# Reshaping a minibinder against a bacterial SH3 domain protein

Our target was a bacterial SH3 domain protein from Acetobacteraceae.

Target sequence: MKFSHRAAILAVITCSISHPAFALHRTPMRALDGYRCMALDAPERVMMDFRHPIRLQSEPRDDAPSIAPALAVLPVVTDAPPTNGYVRSMTLTLRPGWVSARWLKPYDAVHPGMTCTPYVMNDGKLGFVFGRATQ

Starting minibinder: EEEEDEKAAAILTDEVLKKYGLTKEEAKEMFKAGVKAAESADGDLEIARKHVPDAFLAIRQDPDNKDMKEVVKMLKEALAEAKQ

Structure prediction before any mutation:
Amino acid sequence: MKFSHRAAILAVITCSISHPAFALHRTPMRALDGYRCMALDAPERVMMDFRHPIRLQSEPRDDAPSIAPALAVLPVVTDAPPTNGYVRSMTLTLRPGWVSARWLKPYDAVHPGMTCTPYVMNDGKLGFVFGRATQ
Amino acid sequence: EEEEDEKAAAILTDEVLKKYGLTKEEAKEMFKAGVKAAESADGDLEIARKHVPDAFLAIRQDPDNKDMKEVVKMLKEALAEAKQ
Repeated sequence: MKFSHRAAILAVITCSISHPAFALHRTPMRALDGYRCMALDAPERVMMDFRHPIRLQSEPRDDAPSIAPALAVLPVVTDAPPTNGYVRSMTLTLRPGWVSARWLKPYDAVHPGMTCTPYVMNDGKLGFVFGRATQ
Repeated sequence: EEEEDEKAAAILTDEVLKKYGLTKEEAKEMFKAGVKAAESADGDLEIARKHVPDAFLAIRQDPDNKDMKEVVKMLKEALAEAKQ
């Protein structure tokens, strides 16, 4: 079987810096079925407003505790409607969290001509395989 | 490109740099190491340069967060390997 050459495209985005094993690129181990890549598409004034950060939260509500900052590329569950305007995502370490759908768009809408697939990487953490839409 | 690297590295403010024991020069080299680590898989610098600055922004937003500490660790490891 042909292994995808696109799997070698680095999943460095956000938290996907190479594992310490001598800058060997993180390699995809398992696709995150039921998730798709979404990208944050918010104005700079919103992204830089640290009093009201875009974040992953423990519950789908505005006053929920923060789990982590929202990253520019996020895996989002594909087959569930938003709850109170929030969608389910996860952190670098695969902890579930909720992020406001307000600032999210499909990855290819923000980055035309590019592809993104979320994975668990060989270090047990979240990563992404990016590529270009060919043809 | 040099200006874009410097601007991206400057996302980490002096307060964040002090927290992680980094100089401004090390932050710039750490950014370059992160982009280079991303590029070596397929040589696609455009994708890497698009998204590595976002990791720096997330670190700045919540530098005490456990996930962000892990990201900094990964970036420091990339920097250390780039210096070999």

Every structure and every change in binding here was predicted by a computational model, and none was observed in an experiment.

## The target's P69 and L92 patches, and the rim

The first mutant carried two swaps, Q61F and A78L. Binder Q61, on helix 4, hydrogen-bonded to the backbone of target M47 and rested against F50 and P69, while binder A78 only grazed target I17. With these swaps, predicted affinity fell sharply, and the model could no longer place the binder reliably. The missing hydrogen bond was one suspect, but the pair could not tell us which swap mattered.

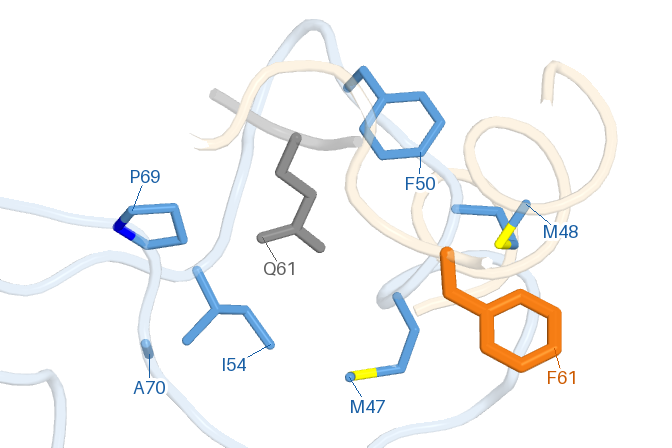
Q61F laid onto the earlier pose near target M47, F50 and P69, with the old side chain gray, the new one orange and target residues blue. The close-ups each come from a single predicted structure, whose polar contacts are dashed; the discussion ignores those that don't recur across predictions.

Back on the starting design came M74Q. This methionine, on binder helix 5, lay against target L92 and K125. Once glutamine was introduced, the modelled interaction weakened greatly, with no dependable pose. A leucine and the hydrocarbon stem of a lysine offer a greasy surface, which probably suited methionine better than a polar amide.

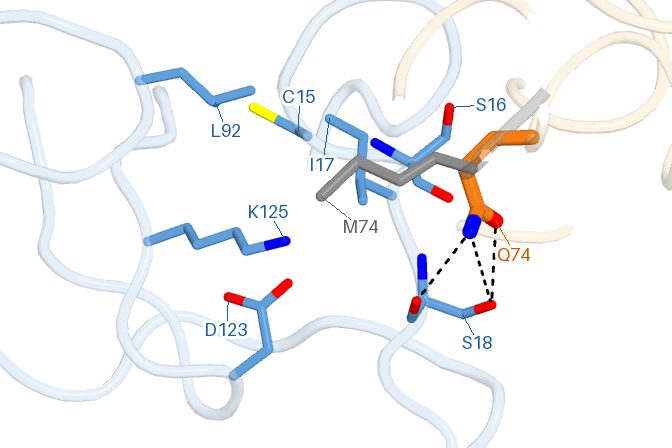
M74Q, with target I17, L92 and K125.

Next, S40D was paired with D62N. Binder S40, on helix 3, hydrogen-bonded to target H25, and binder D62, in a loop, leaned on target P69. The swaps left a far weaker predicted binder, with no trustworthy arrangement to inspect. One added a charge and the other removed one, and either could have been responsible.

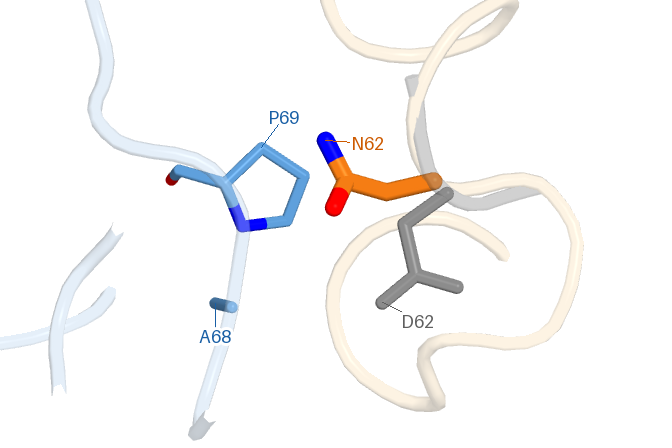
D62N laid onto the earlier pose, beside target A68 and P69.

D44W changed a binder loop residue that formed a salt bridge with target R132. The model's verdict was strongly affinity-reducing, and no convincing complex emerged. Tryptophan cannot supply the negative charge for that bridge, and its bulk may also have been hard to accommodate.

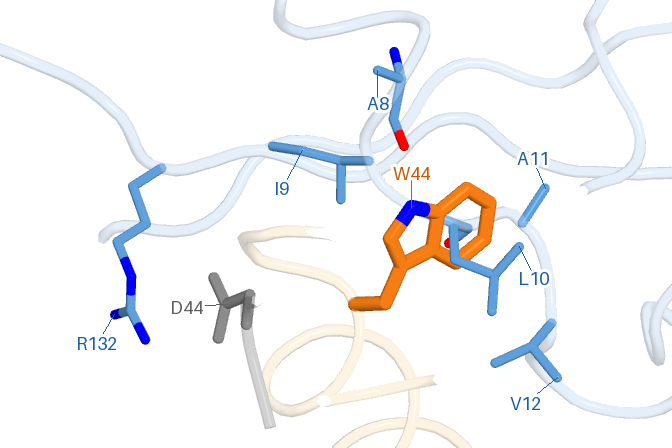
D44W laid onto the earlier pose, near target A8, L10 and R132.

Then came the neighbouring swaps Q61M and D62R. Both original binder residues touched target P69, and the glutamine also reached target F50 and the M47 backbone. With this pair, computed affinity dropped steeply, and the binder's placement became uncertain. Methionine lacks glutamine's hydrogen-bond donor and arginine reverses aspartate's charge, so there were two plausible causes.

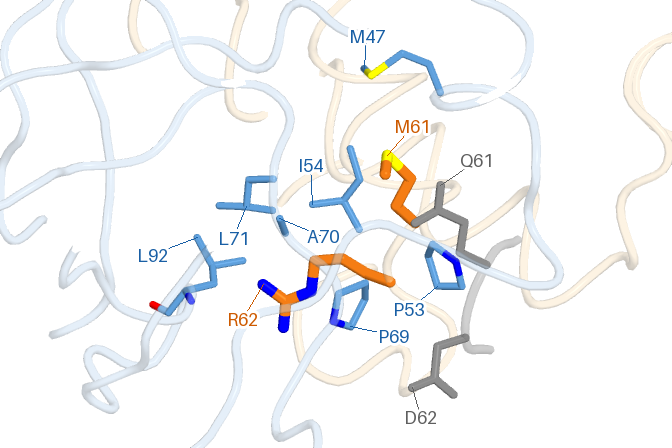
Q61M and D62R, with target M47, P53 and P69.

G34P and E46D involved residues with little direct contact. Binder G34, in helix 3, just brushed target V12, and binder E46, in helix 4, had no steady partner. Once both were introduced, the predicted interaction weakened. The binder shifted, its new proline skimming target L10 and its A58 meeting target P69. Proline interrupts a helix's backbone hydrogen bonds, so strain within the binder was possible, though neither swap was tested alone.

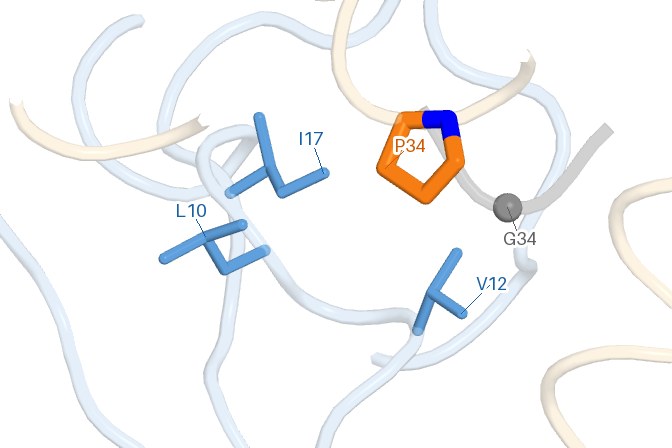
G34P, with target L10, V12 and I17.

M74K brought us back to the binder methionine beside target L92 and K125. It left the design a much weaker binder in the model, without a reliable pose. Repulsion from target K125 might have contributed, but neutral glutamine had also done badly. The simpler inference was that this position needed hydrophobic packing.

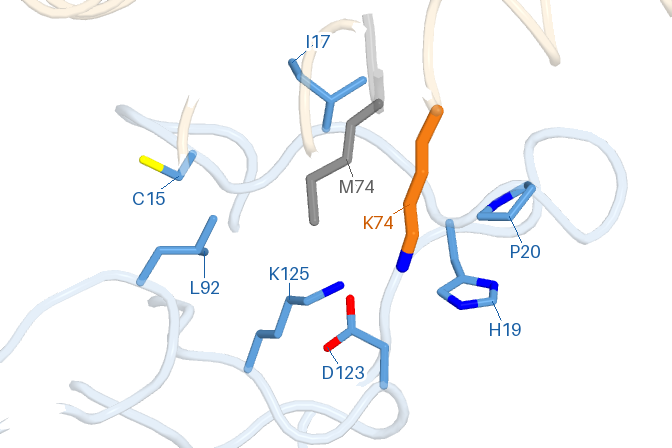
M74K laid onto the earlier pose, near target L92, D123 and K125.

What about Q61F by itself? Recall that this binder glutamine bonded to the target's M47 backbone and touched F50 and P69. The swap was predicted to be severely affinity-reducing, again with no settled placement. So Q61F could do the damage without A78L. Phenylalanine and methionine both lack the amide, suggesting that a polar tip mattered here in the starting design.

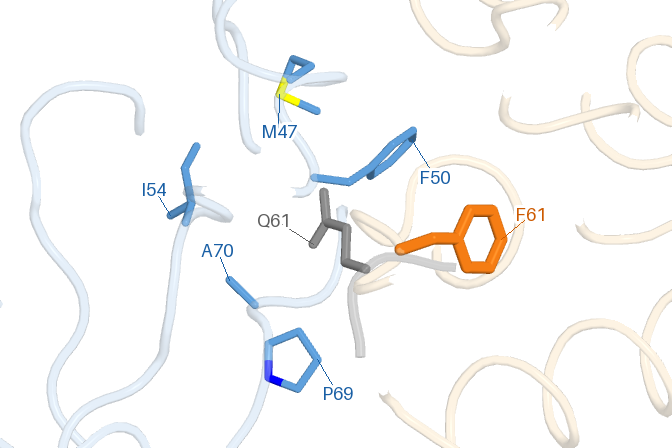
Q61F, with target M47, F50 and P69.

## Around target A72, Y107 and F130

The starting design was still the current lead when it received D42I and H51P. Binder D42 touched target A8. Binder H51 nestled among target V73, Y107, H111 and F130, hydrogen-bonding to the tyrosine. With these swaps, predicted affinity plunged, and no credible pose remained. Proline probably both emptied that site and disturbed helix 4, although D42I could have shared the blame.

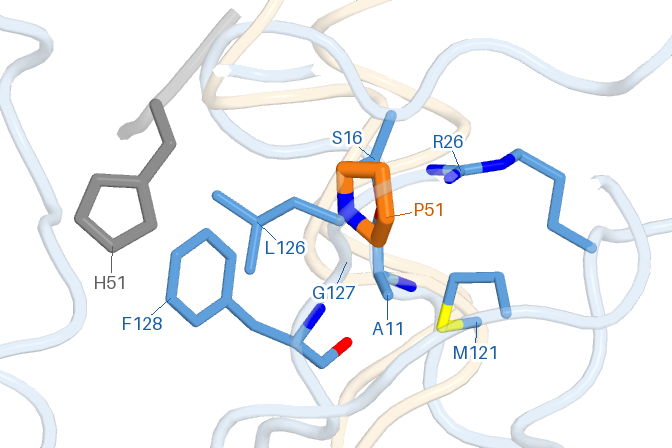
H51P laid onto the earlier pose, with target R26, M121 and F128.

Two more helix 4 swaps followed, A48Q and D54E. Binder A48 scarcely reached target V12, while binder D54 sat against target A72. Once they were introduced, the modelled interaction persisted essentially unaltered, and the current lead stayed. Glutamate still touched target A72, and glutamine found no lasting partner. As the pose shifted, binder H51 lost target H111 and binder E70 lost target L92. A slightly longer acid apparently offered little new.

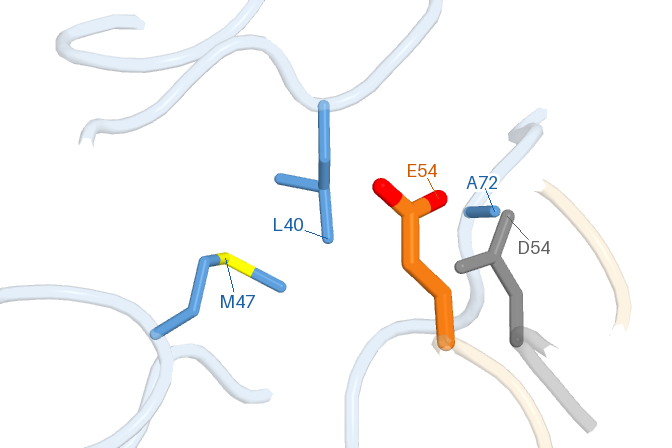
D54E, with target L40, M47 and A72.

The next mutant combined D54R with L57V. Binder D54 had only target A72 for company, while binder L57 lay across target M47, M48 and F50. The swaps left a far stronger predicted binder, which became the current lead.

Consider the arginine's reach. It packed against target L40, M47, L71 and A72 and hydrogen-bonded to the backbones of target M47, I54 and A70. The valine kept target M48 and F50. In the shifted pose, binder D42 met target F130, binder A58 met target P69, and the backbone of binder G43 bonded to target R132, while binder N65 and E70 lost some packing. Arginine's long stem and hydrogen-bonding tip seemed well matched to a greasy site with exposed backbone. Valine may have made room for it, so the credit belonged to the pair.

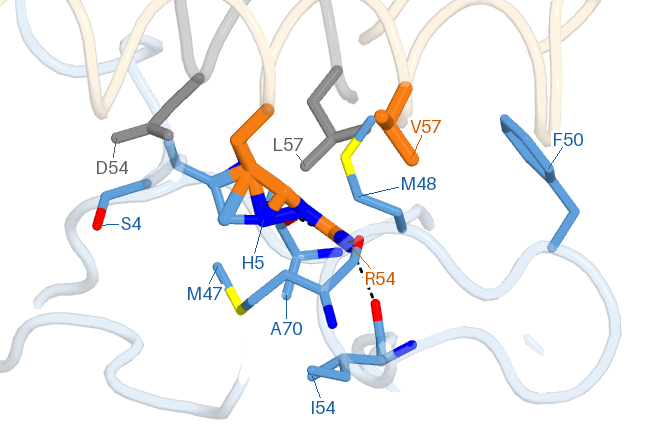
D54R and L57V, with target M47, M48, F50, I54 and A70.

With those two carried forward, D42T altered the helix 3 aspartate that now rested on target F130. The prediction came back affinity-enhancing, and this mutant became the current lead. Threonine kept that contact, the pose adjusted, and binder H51 touched and hydrogen-bonded to target Y107, as it had at the start. An uncharged side chain with a methyl group was plausibly a better neighbour for an aromatic ring than a carboxylate.

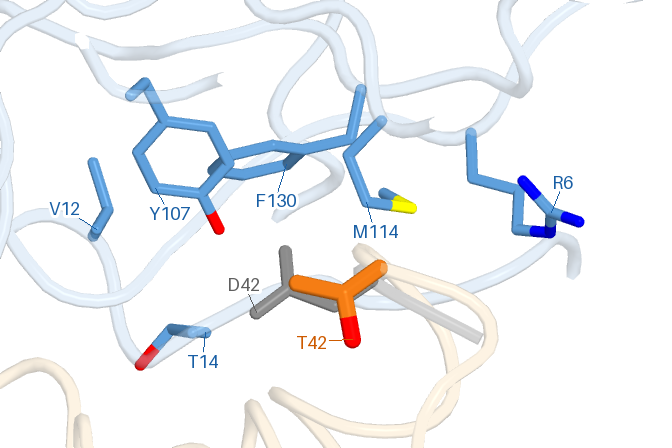
D42T, with target Y107, M114 and F130.

On that background came H51F. The binder histidine touched target A72, V73, Y107 and F130, with its hydrogen bond to the tyrosine. With phenylalanine, computed affinity stayed about where it was, and the swap was not kept. The new ring held those partners except Y107, and a shift brought binder E70 against target L92. The hydrogen bond therefore looked dispensable, perhaps because other packing compensated.

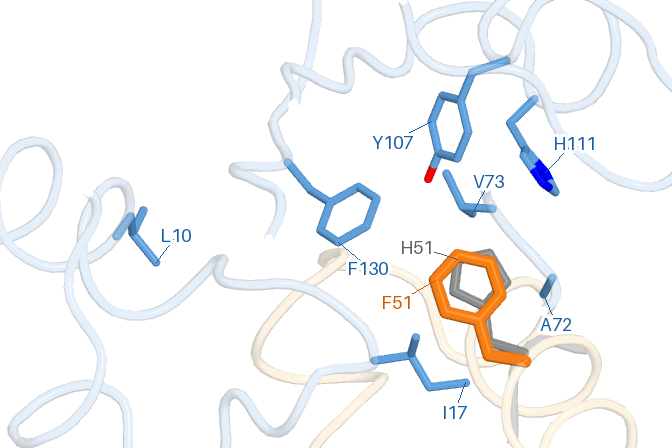
H51F, with target A72, V73, Y107 and F130.

H51Y and R54Y replaced both that histidine and the binder arginine anchored to the backbones of target M47 and A70. Once the tyrosines were introduced, the predicted interaction weakened. Binder Y51 bonded to target H111 but lost Y107 and F130. Binder Y54 kept the arginine's packing partners and the bond to target A70, but not the bond to M47. Gains elsewhere, including a salt bridge from binder K50 to target D41, apparently did not cover the losses, which could have mattered at either position.

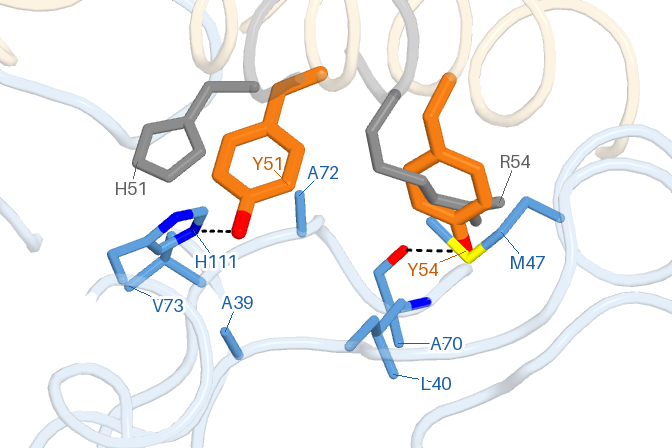
R54Y and H51Y, with target M47, A70, A72 and H111.

## The flanks, near target P69, H111 and F50

A58V and D62L changed two binder residues that both rested on target P69. They left a much weaker predicted binder that the model could not position with confidence. Branched valine may have crowded the proline, or the loop may have needed its aspartate. Every mutant altering binder D62 had fared badly, but always with a second swap present.

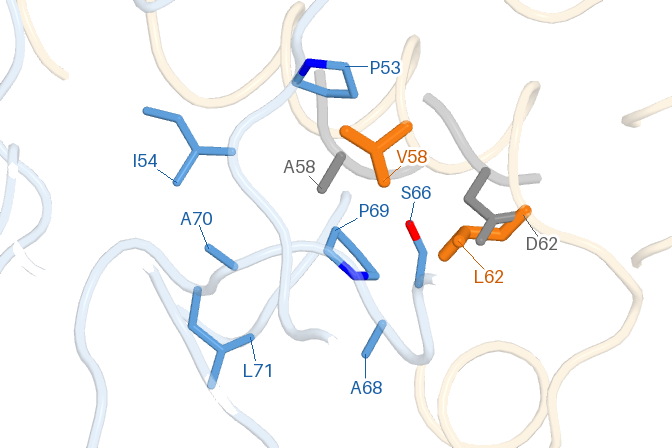
A58V and D62L, with target A68, P69 and A70.

I47T arrived together with E81I. Binder I47 packed against target H111 and M114, whereas binder E81, on helix 5, had no stable contact in the current lead. The model classed the pair as affinity-reducing. Threonine hardly reached target H111, and the new isoleucine only skimmed target F22 and H25. The pose moved: binder A41 picked up target Y107 and F130, binder T42 traded target F130 for H111, and binder H51 lost target Y107. Losing the hydrophobic bulk at position 47 was a likely cause, though not an isolated one.

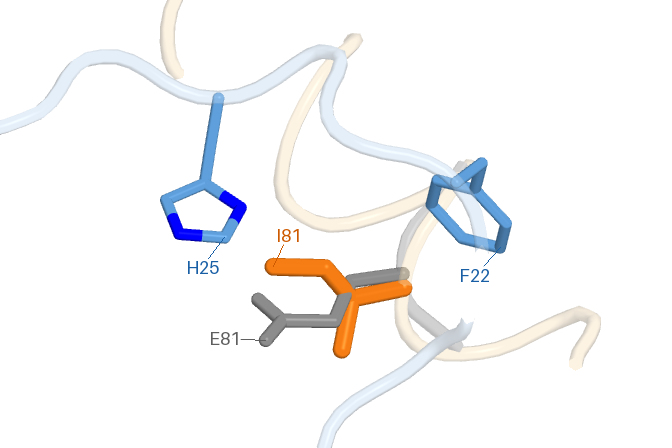
E81I near target F22 and H25, with the old binder laid onto the new pose.

A58K then changed only the small binder alanine facing target P69. With lysine there, predicted affinity fell a long way. Yet the lysine touched target P69 and A70 and bonded to the A70 backbone, while binder R54 gained a salt bridge to target E44. The same shift pulled R54 off target L40 and binder H51 off target Y107. A larger residue seemed to push the helix out of its seat, which would also fit the valine mutant. New contacts were no guarantee of a better fit.

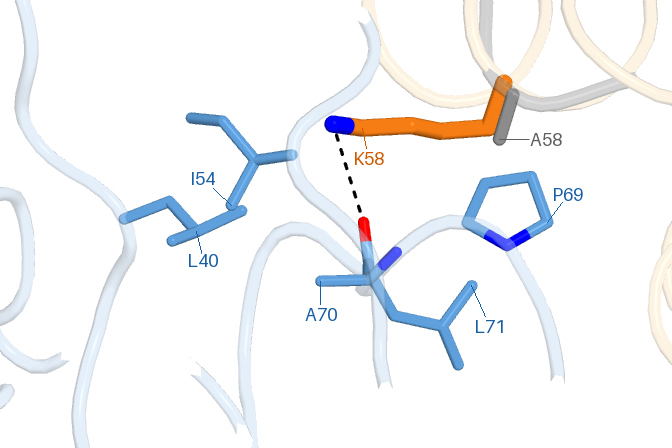
A58K, with target L40, P69 and A70.

A41D and Q84V altered two lightly engaged binder residues. A41 brushed target A7, A8, C15 and F130, and the terminal Q84 grazed target P20 and F22. Once the swaps were introduced, the computed interaction weakened drastically, leaving no reliable pose. Such faint contacts did not explain so large a loss, although a charge near nonpolar residues may have been costly.

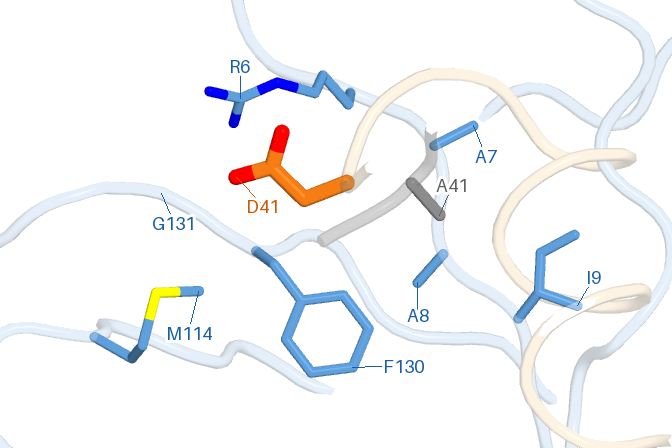
A41D laid onto the earlier pose, near target A7, A8 and F130.

R60I replaced a helix 4 arginine that lay against target F50. It left the design a far weaker binder in the prediction. Isoleucine made no steady contact, the pose shifted, and binder H51 came away from target Y107. Arginine can stretch along an aromatic ring and attract it through its positive charge, and the shorter, branched isoleucine probably could not substitute.

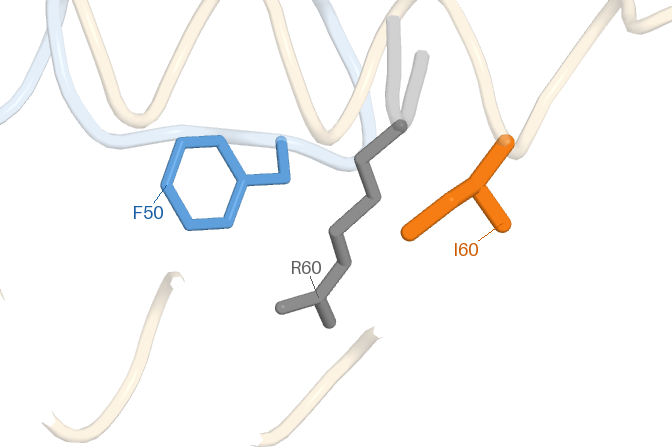
R60I, with target F50.

## The interface as a whole

The best design overall carried D54R, L57V and D42T, and was predicted to bind far better than the start, in a confidently modelled pose.

Final sequence: EEEEDEKAAAILTDEVLKKYGLTKEEAKEMFKAGVKAAESATGDLEIARKHVPRAFVAIRQDPDNKDMKEVVKMLKEALAEAKQ

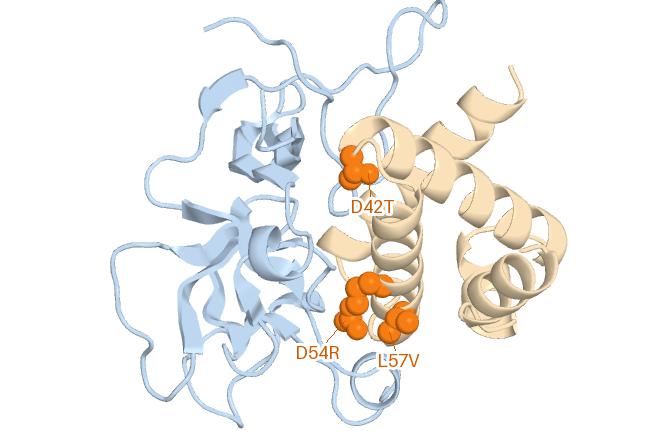
The whole final complex, with the target pale blue, the binder pale orange and the side chains changed by D42T, D54R and L57V as orange spheres.

So what did this target want? The predictions favored an interface built on binder helix 4. Arginine at 54, accompanied by valine at 57, packed among target L40, M47, L71 and A72 while bonding to the target backbone. Position 51 accepted histidine or phenylalanine against target V73 and F130, and threonine at 42 suited that same F130 better than aspartate did. Isoleucine at 47 seemed worth keeping beside target H111 and M114.

Farther along, the predictions favored a small alanine at 58 against target P69, arginine at 60 against target F50, and glutamine at 61, although the final pose no longer showed its original hydrogen bond. On helix 5, they favored hydrophobic methionine at 74 beside target L92. Binder D67 and E70 formed salt bridges with target R95 and K125, respectively, but were never varied.

They argued against polar or charged residues at 74, bulk at 58, isoleucine at 60, phenylalanine at 61 and tryptophan at 44. Less certainly, since these came only in pairs, they also disfavored prolines within the helices and new acids at binder positions 40 and 41.